# Study Guide: A Nanobody Against a Helix-Turn-Helix Regulator

The target is a helix-turn-helix transcriptional regulator from Microvirga; the sequence shown may be one domain of it. The binder is a nanobody. Both chains are numbered straight through from their first residue, so binder numbers may differ from standard antibody schemes.

Target sequence: MMLTHQKLWQAIDTVAENCSLTASGLARKCGLDATTFNASKRISPDGRERWPSTETLSKVLEVAGMDLVAFGELVNSLPENPKPQPQKRRREIVQEAAKA

Starting binder sequence: QVQLQESGGGLVQAGGSLRLSCAVSGITLSTANLYWYRQAPGKQRELVAIILKNGLVRYADSAKGRFTISRDNTKNTVYLQMDNLKPEDTAVYYCNAFTRSGNYWGQGTQVTVSS

Structures and binding changes here are all computed by a model; none has been measured.

What does the starting design touch? Its modelled interface covers a mixed patch of the target. Polar residues E17, N18 and S20 meet the binder's framework residues Y37 and R45, along with N103 from CDR3. Greasy L74 and L78, with T14 and S77 beside them, meet binder F98 in CDR3. Acidic residues add charge: D67 pairs with binder R58 in CDR2, and E80 with binder R100 in CDR3. Binder L52, also in CDR2, rests on E73, and binder N33 in CDR1 hydrogen-bonds to S77.

Each mutant below is compared with the baseline, the best design so far.

## F98Q with R100S

Up, down, or flat: predicted binding after F98Q and R100S together?

Flat. The baseline stays the starting design. Both edits are in CDR3. F98 packs on the target's T14, L74, S77 and L78, while Q98 keeps only L74. R100 loses its salt bridge to E80 and its side chain's hydrogen bonds to the backbone of N76 and L78; S100 keeps the backbone pairing with S77. So many lost contacts would suggest weaker binding, and the contacts don't explain why the prediction holds level.

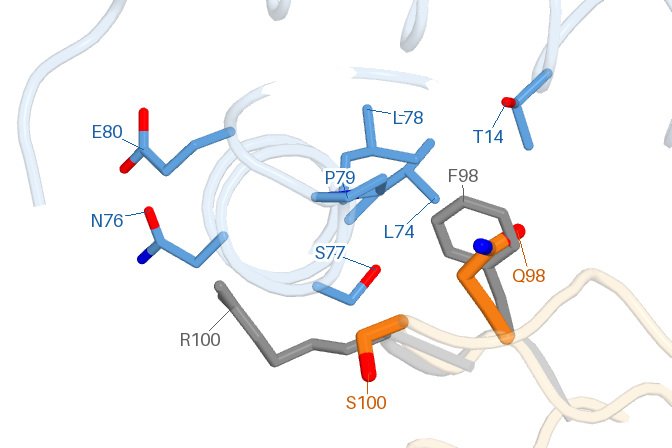
Close-up of F98Q and R100S, with the old side chains gray, the new ones orange and target residues T14, L74, N76, S77, L78, P79 and E80 blue. Dashes in these pictures mark polar contacts in a single prediction; the text goes by what most predictions agree on, which may be fewer bonds.

## F98V

True or false: the F98V mutant is predicted to bind the target less tightly than the baseline does.

False; it is predicted to bind far more tightly, and it becomes the baseline. V98 still packs on the target's T14 and L74 but gives up S77 and L78. Elsewhere, binder L47 now packs on M66 and N103 adds a hydrogen bond to E17, while R100 loses its salt bridge with E80. A plausible reading is that a smaller greasy side chain suits this spot, keeping the nonpolar contact with less bulk.

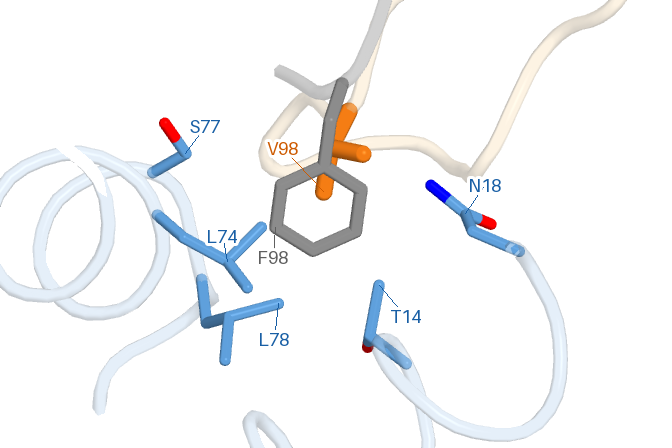
Close-up of F98V, with target residues T14, N18, L74, S77 and L78.

## L52F

Tell me what L52F does to predicted affinity for the target.

It raises it, and F52 joins V98 in the baseline. In CDR2, L52 rests only on the target's E73. F52 reaches V69 and A70 as well, so the likely gain is wider nonpolar contact from a larger, aromatic side chain. Nearby, binder N33 trades a hydrogen bond to the backbone of E73 for one to its side chain, and R58 packs more fully on D67.

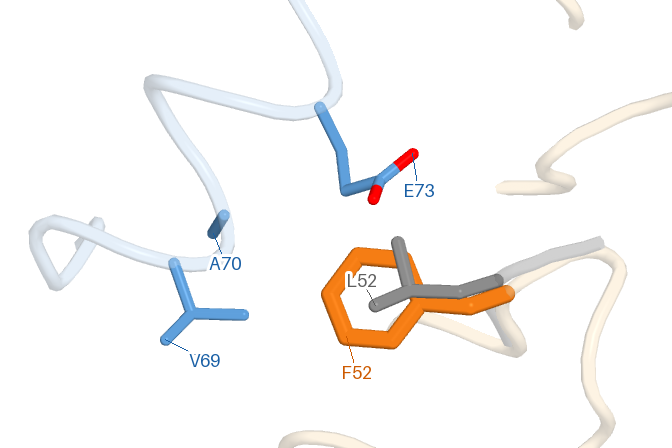
Close-up of L52F, with target residues V69, A70 and E73.

## R58D

Up, down, or flat: predicted binding after R58D?

Down, by a large margin; the baseline is unchanged. R58, in CDR2, forms a salt bridge with the target's D67 and packs on D67 and V69. The edit swaps a positive charge for a negative one, which would probably be repelled by D67. The modelled binder indeed sits differently, with D58 now against N38 and A39 and hydrogen-bonded to the backbone of A39.

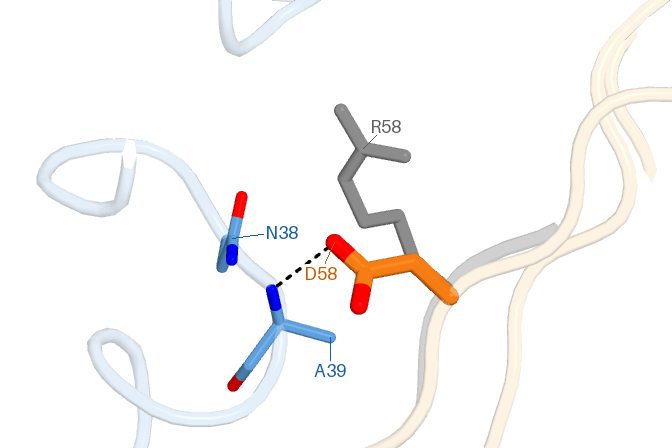
Close-up of R58D, with the old binder laid onto the new pose and target residues N38 and A39 drawn.

## R58N

True or false: the R58N mutant is predicted to bind the target less tightly than the baseline does.

True, it is predicted to bind far less tightly, so the baseline stays. N58 is polar but uncharged and shorter than arginine. It keeps a hydrogen bond to the target's D67 but loses the salt bridge and the packing on D67 and V69. The hydrogen bond alone does not seem to make up for the lost charge and reach. Changes among the framework contacts are mixed: R45 gains a hydrogen bond to S20, for example, while Q39 loses one.

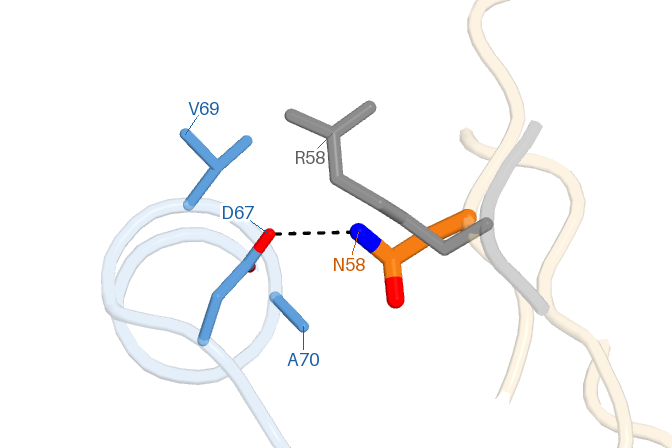
Close-up of R58N, with target residues D67, V69 and A70.

## K53H with N103E

Tell me what K53H and N103E together do to predicted affinity for the target.

They lower it, and by a lot; the baseline holds. In the baseline, K53 in CDR2 makes only slight contact with the target's E73, while N103 in CDR3 hydrogen-bonds to E17 and N18. The model finds no reliable placement for the mutant, so its new contacts can't be read. One likely problem is E103, which would bring a negative charge up to E17, but the pair of edits can't be separated.

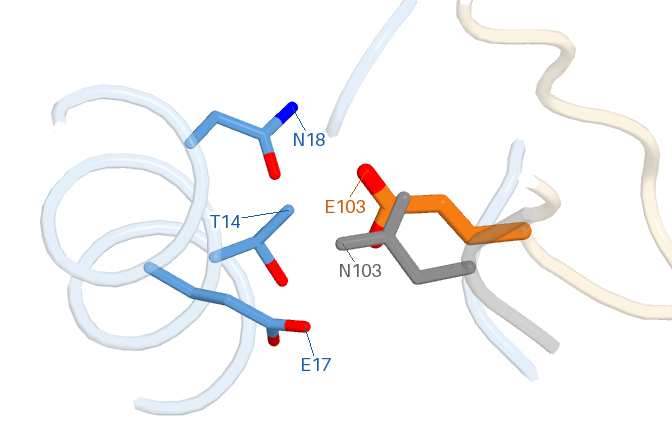
Close-up of N103E, with the mutant laid onto the earlier design's pose and target residues T14, E17 and N18 drawn.

## I50R with R100L

Up, down, or flat: predicted binding after I50R and R100L together?

Down, heavily, and the baseline remains. I50, in CDR2, lies lightly against the target's A70. R100 pairs with S77 through its backbone and with the backbone of L78 through its side chain, though it also sits near K7, another positive charge. With no dependable pose for the mutant, the cause stays open. A large charged arginine beside small, nonpolar A70 is a reasonable suspect, but R100L may contribute.

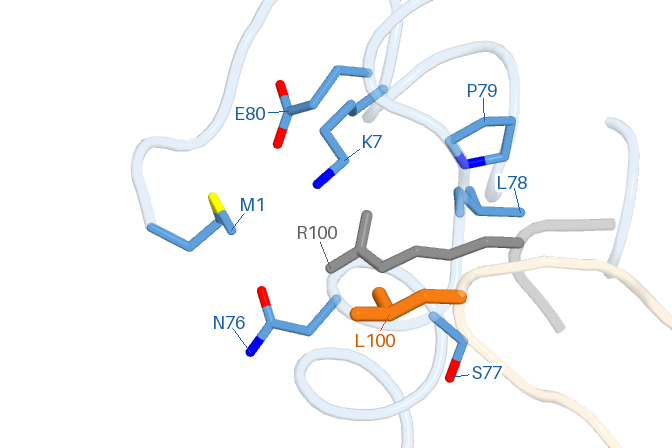
Close-up of R100L, with the mutant laid onto the earlier design's pose and target residues M1, K7, N76, S77, L78, P79 and E80 drawn.

## R58Y

True or false: the R58Y mutant is predicted to bind the target less tightly than the baseline does.

True, far less tightly; the baseline is kept. Tyrosine offers size and an aromatic ring but no positive charge, so it can't replace the salt bridge that R58 makes with the target's D67. That loss is the likeliest reason. The model doesn't place this mutant reliably, so what Y58 might touch instead is unknown.

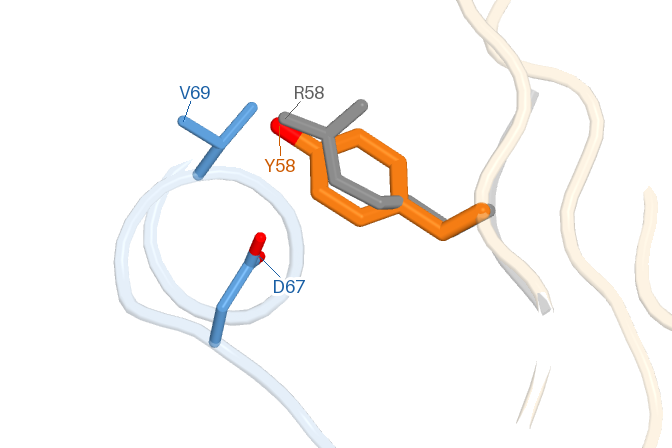
Close-up of R58Y, with the mutant laid onto the earlier design's pose and target residues D67 and V69 drawn.

## V98R with R100S

Tell me what V98R and R100S together do to predicted affinity for the target.

They lower it sharply, leaving the baseline in place. V98 packs on the target's T14 and L74, and R100 bonds to S77 and L78. No trustworthy pose emerges for the mutant. Putting a long, charged side chain where a small greasy one meets L74 probably hurts, though R100S changes at the same time and its share is not isolated.

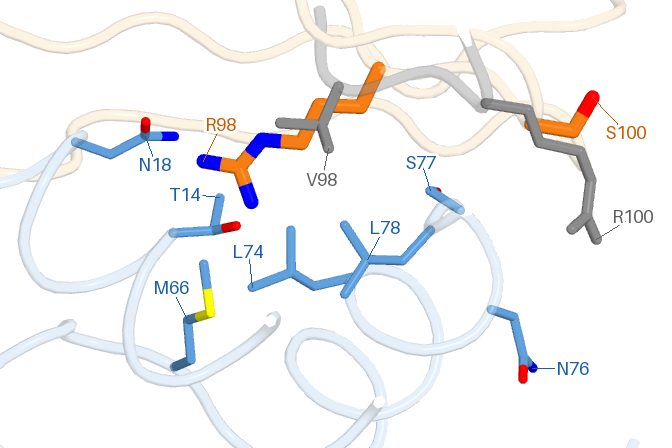
Close-up of V98R and R100S, with the mutant laid onto the earlier design's pose and target residues T14, N18, M66, L74, N76, S77 and L78 drawn.

## F52Y

Up, down, or flat: predicted binding after F52Y?

Down, by a wide margin; F52 stays in the baseline. The two side chains differ by a single hydroxyl group, yet Y52 keeps only the packing on the target's E73 and loses V69 and A70. The added polarity probably sits poorly against those nonpolar residues. Binder Q44 also shifts, giving up its hydrogen bond to K29 for one to the backbone of V63.

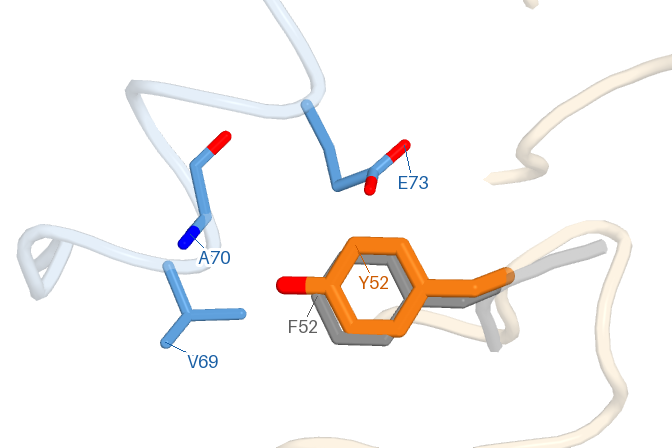
Close-up of F52Y, with target residues V69, A70 and E73.

## N33I

True or false: the N33I mutant is predicted to bind the target less tightly than the baseline does.

True, and the predicted drop is large, so the baseline is unchanged. N33, in CDR1, hydrogen-bonds to the target's E73. I33 packs on E73 and S77 instead, but isoleucine's side chain can't hydrogen-bond, which leaves a charged residue facing a greasy one. That mismatch is the likely cost. Binder Q39 and Q44 also lose hydrogen bonds, to S20 and K29.

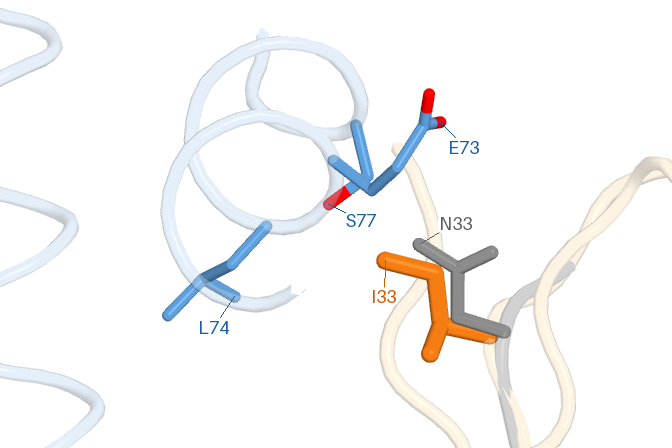
Close-up of N33I, with the old binder laid onto the new pose and target residues E73, L74 and S77 drawn.

## A32N with R100N

Tell me what A32N and R100N together do to predicted affinity for the target.

They raise it, and both edits enter the baseline. Position 32, in CDR1, has no steady target contact before or after. N100 keeps the backbone pairing with the target's S77 but drops the side chain's hydrogen bond to the backbone of L78. It also removes a positive charge from beside K7, and that relief may account for the gain. The two edits are untested apart, so neither can claim the credit.

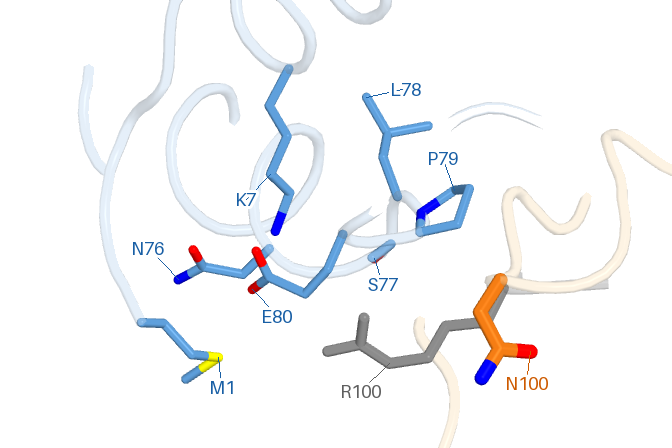
Close-up of R100N, with target residues M1, K7, N76, S77, L78, P79 and E80.

## R58G with T99P

Up, down, or flat: predicted binding after R58G and T99P together?

Down, and far down; the baseline stands. G58 has no side chain with which to keep R58's salt bridge to the target's D67 or its packing on V69, a likely source of trouble. T99, in CDR3, only grazes S77 and P79, but proline is rigid and could disturb the loop. The model gives no reliable pose, and the two effects can't be told apart.

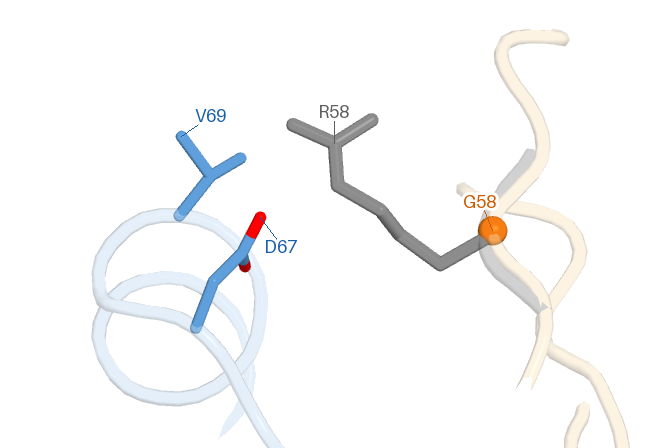
Close-up of R58G, with the mutant laid onto the earlier design's pose and target residues D67 and V69 drawn.

## N103R

True or false: the N103R mutant is predicted to bind the target less tightly than the baseline does.

True, it is predicted to bind far less tightly, and N103 is retained. Asparagine here hydrogen-bonds to the target's E17 and N18. Arginine's positive charge might look suited to E17, so charge alone doesn't explain the result. Its much greater size may be the obstacle, but without a dependable pose that remains a guess.

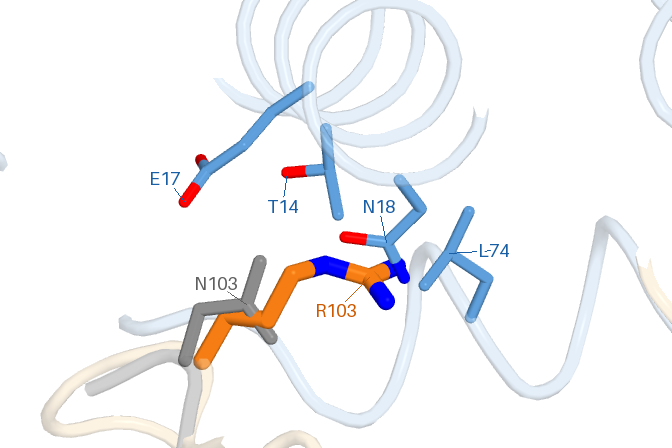
Close-up of N103R, with the mutant laid onto the earlier design's pose and target residues T14, E17, N18 and L74 drawn.

## Y35F with F52W

Tell me what Y35F and F52W together do to predicted affinity for the target.

They lower it greatly; the baseline is not replaced. W52 still packs on the target's V69, A70 and E73, just as F52 does. F35, in CDR1, keeps a light touch on M66 but loses the one on L74. Farther off, binder L47 no longer packs on M66, and Q44 loses its hydrogen bond to K29. Tryptophan's extra bulk may push neighbours out of place, but the contacts don't settle which edit matters.

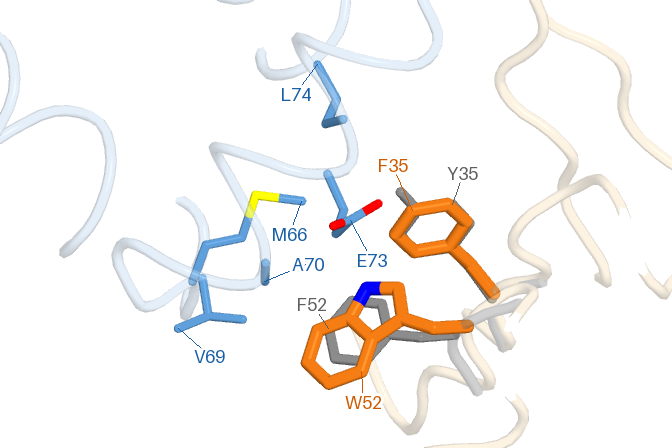
Close-up of Y35F and F52W, with target residues M66, V69, A70, E73 and L74.

## V98Q

Up, down, or flat: predicted binding after V98Q?

Down, by a large margin, so V98 stays. Q98 packs on the target's L74 and L78 but loses T14. Glutamine is polar, and placing it against leucines is probably unfavorable. Binder Q39 and N96 also lose hydrogen bonds, to S20 and N18, as does the backbone of R45, to S20.

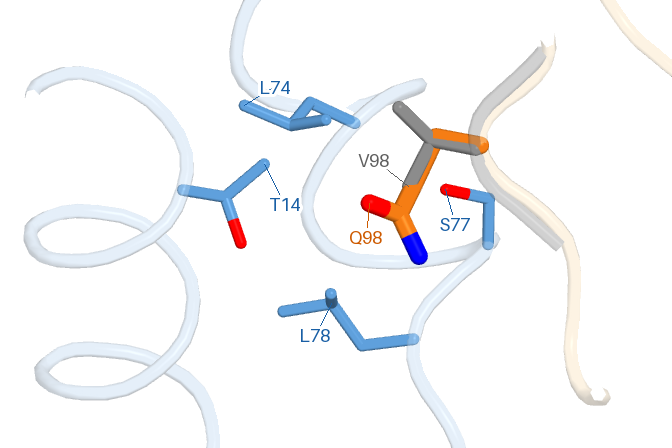
Close-up of V98Q, with the old binder laid onto the new pose and target residues T14, L74, S77 and L78 drawn.

## The final design

Which design finishes as the overall best? The one carrying A32N, L52F, F98V and R100N, predicted to bind far more tightly than the start.

Final binder sequence: QVQLQESGGGLVQAGGSLRLSCAVSGITLSTNNLYWYRQAPGKQRELVAIIFKNGLVRYADSAKGRFTISRDNTKNTVYLQMDNLKPEDTAVYYCNAVTNSGNYWGQGTQVTVSS

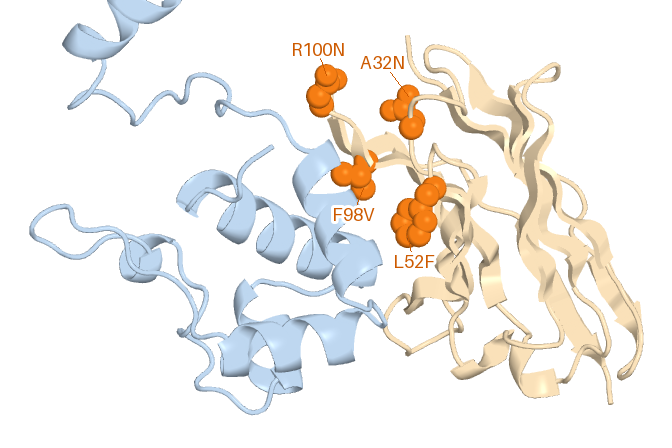
The whole final complex, with the target pale blue, the binder pale orange and the side chains that differ from the start shown as orange spheres.

## What does this target want from a binder?

At position 58, the predictions favor arginine, facing D67. Aspartate, asparagine and tyrosine each fare far worse alone, as does glycine alongside T99P. Avoid losing the positive charge.

At 52, they favor phenylalanine against V69, A70 and E73. It beats leucine, and tyrosine falls well short. Tryptophan also does badly, but only alongside Y35F.

At 98, they favor a small greasy side chain against T14 and L74. Valine beats phenylalanine and glutamine; arginine fails only in company with R100S.

At 33 and 103, they favor asparagine, which hydrogen-bonds to E73 from 33 and to E17 and N18 from 103. Avoid a greasy side chain at 33 and the larger arginine at 103; glutamate at 103 is doubtful too, having been tried only with K53H.

At 100, the backbone pairing with S77 persists whenever the contacts can be read, and asparagine is acceptable, though its benefit is not separated from that of A32N.

Around these positions, framework residues Y37, Q39, Q44 and R45 supply polar contacts to N18, S20 and K29, and are best left undisturbed.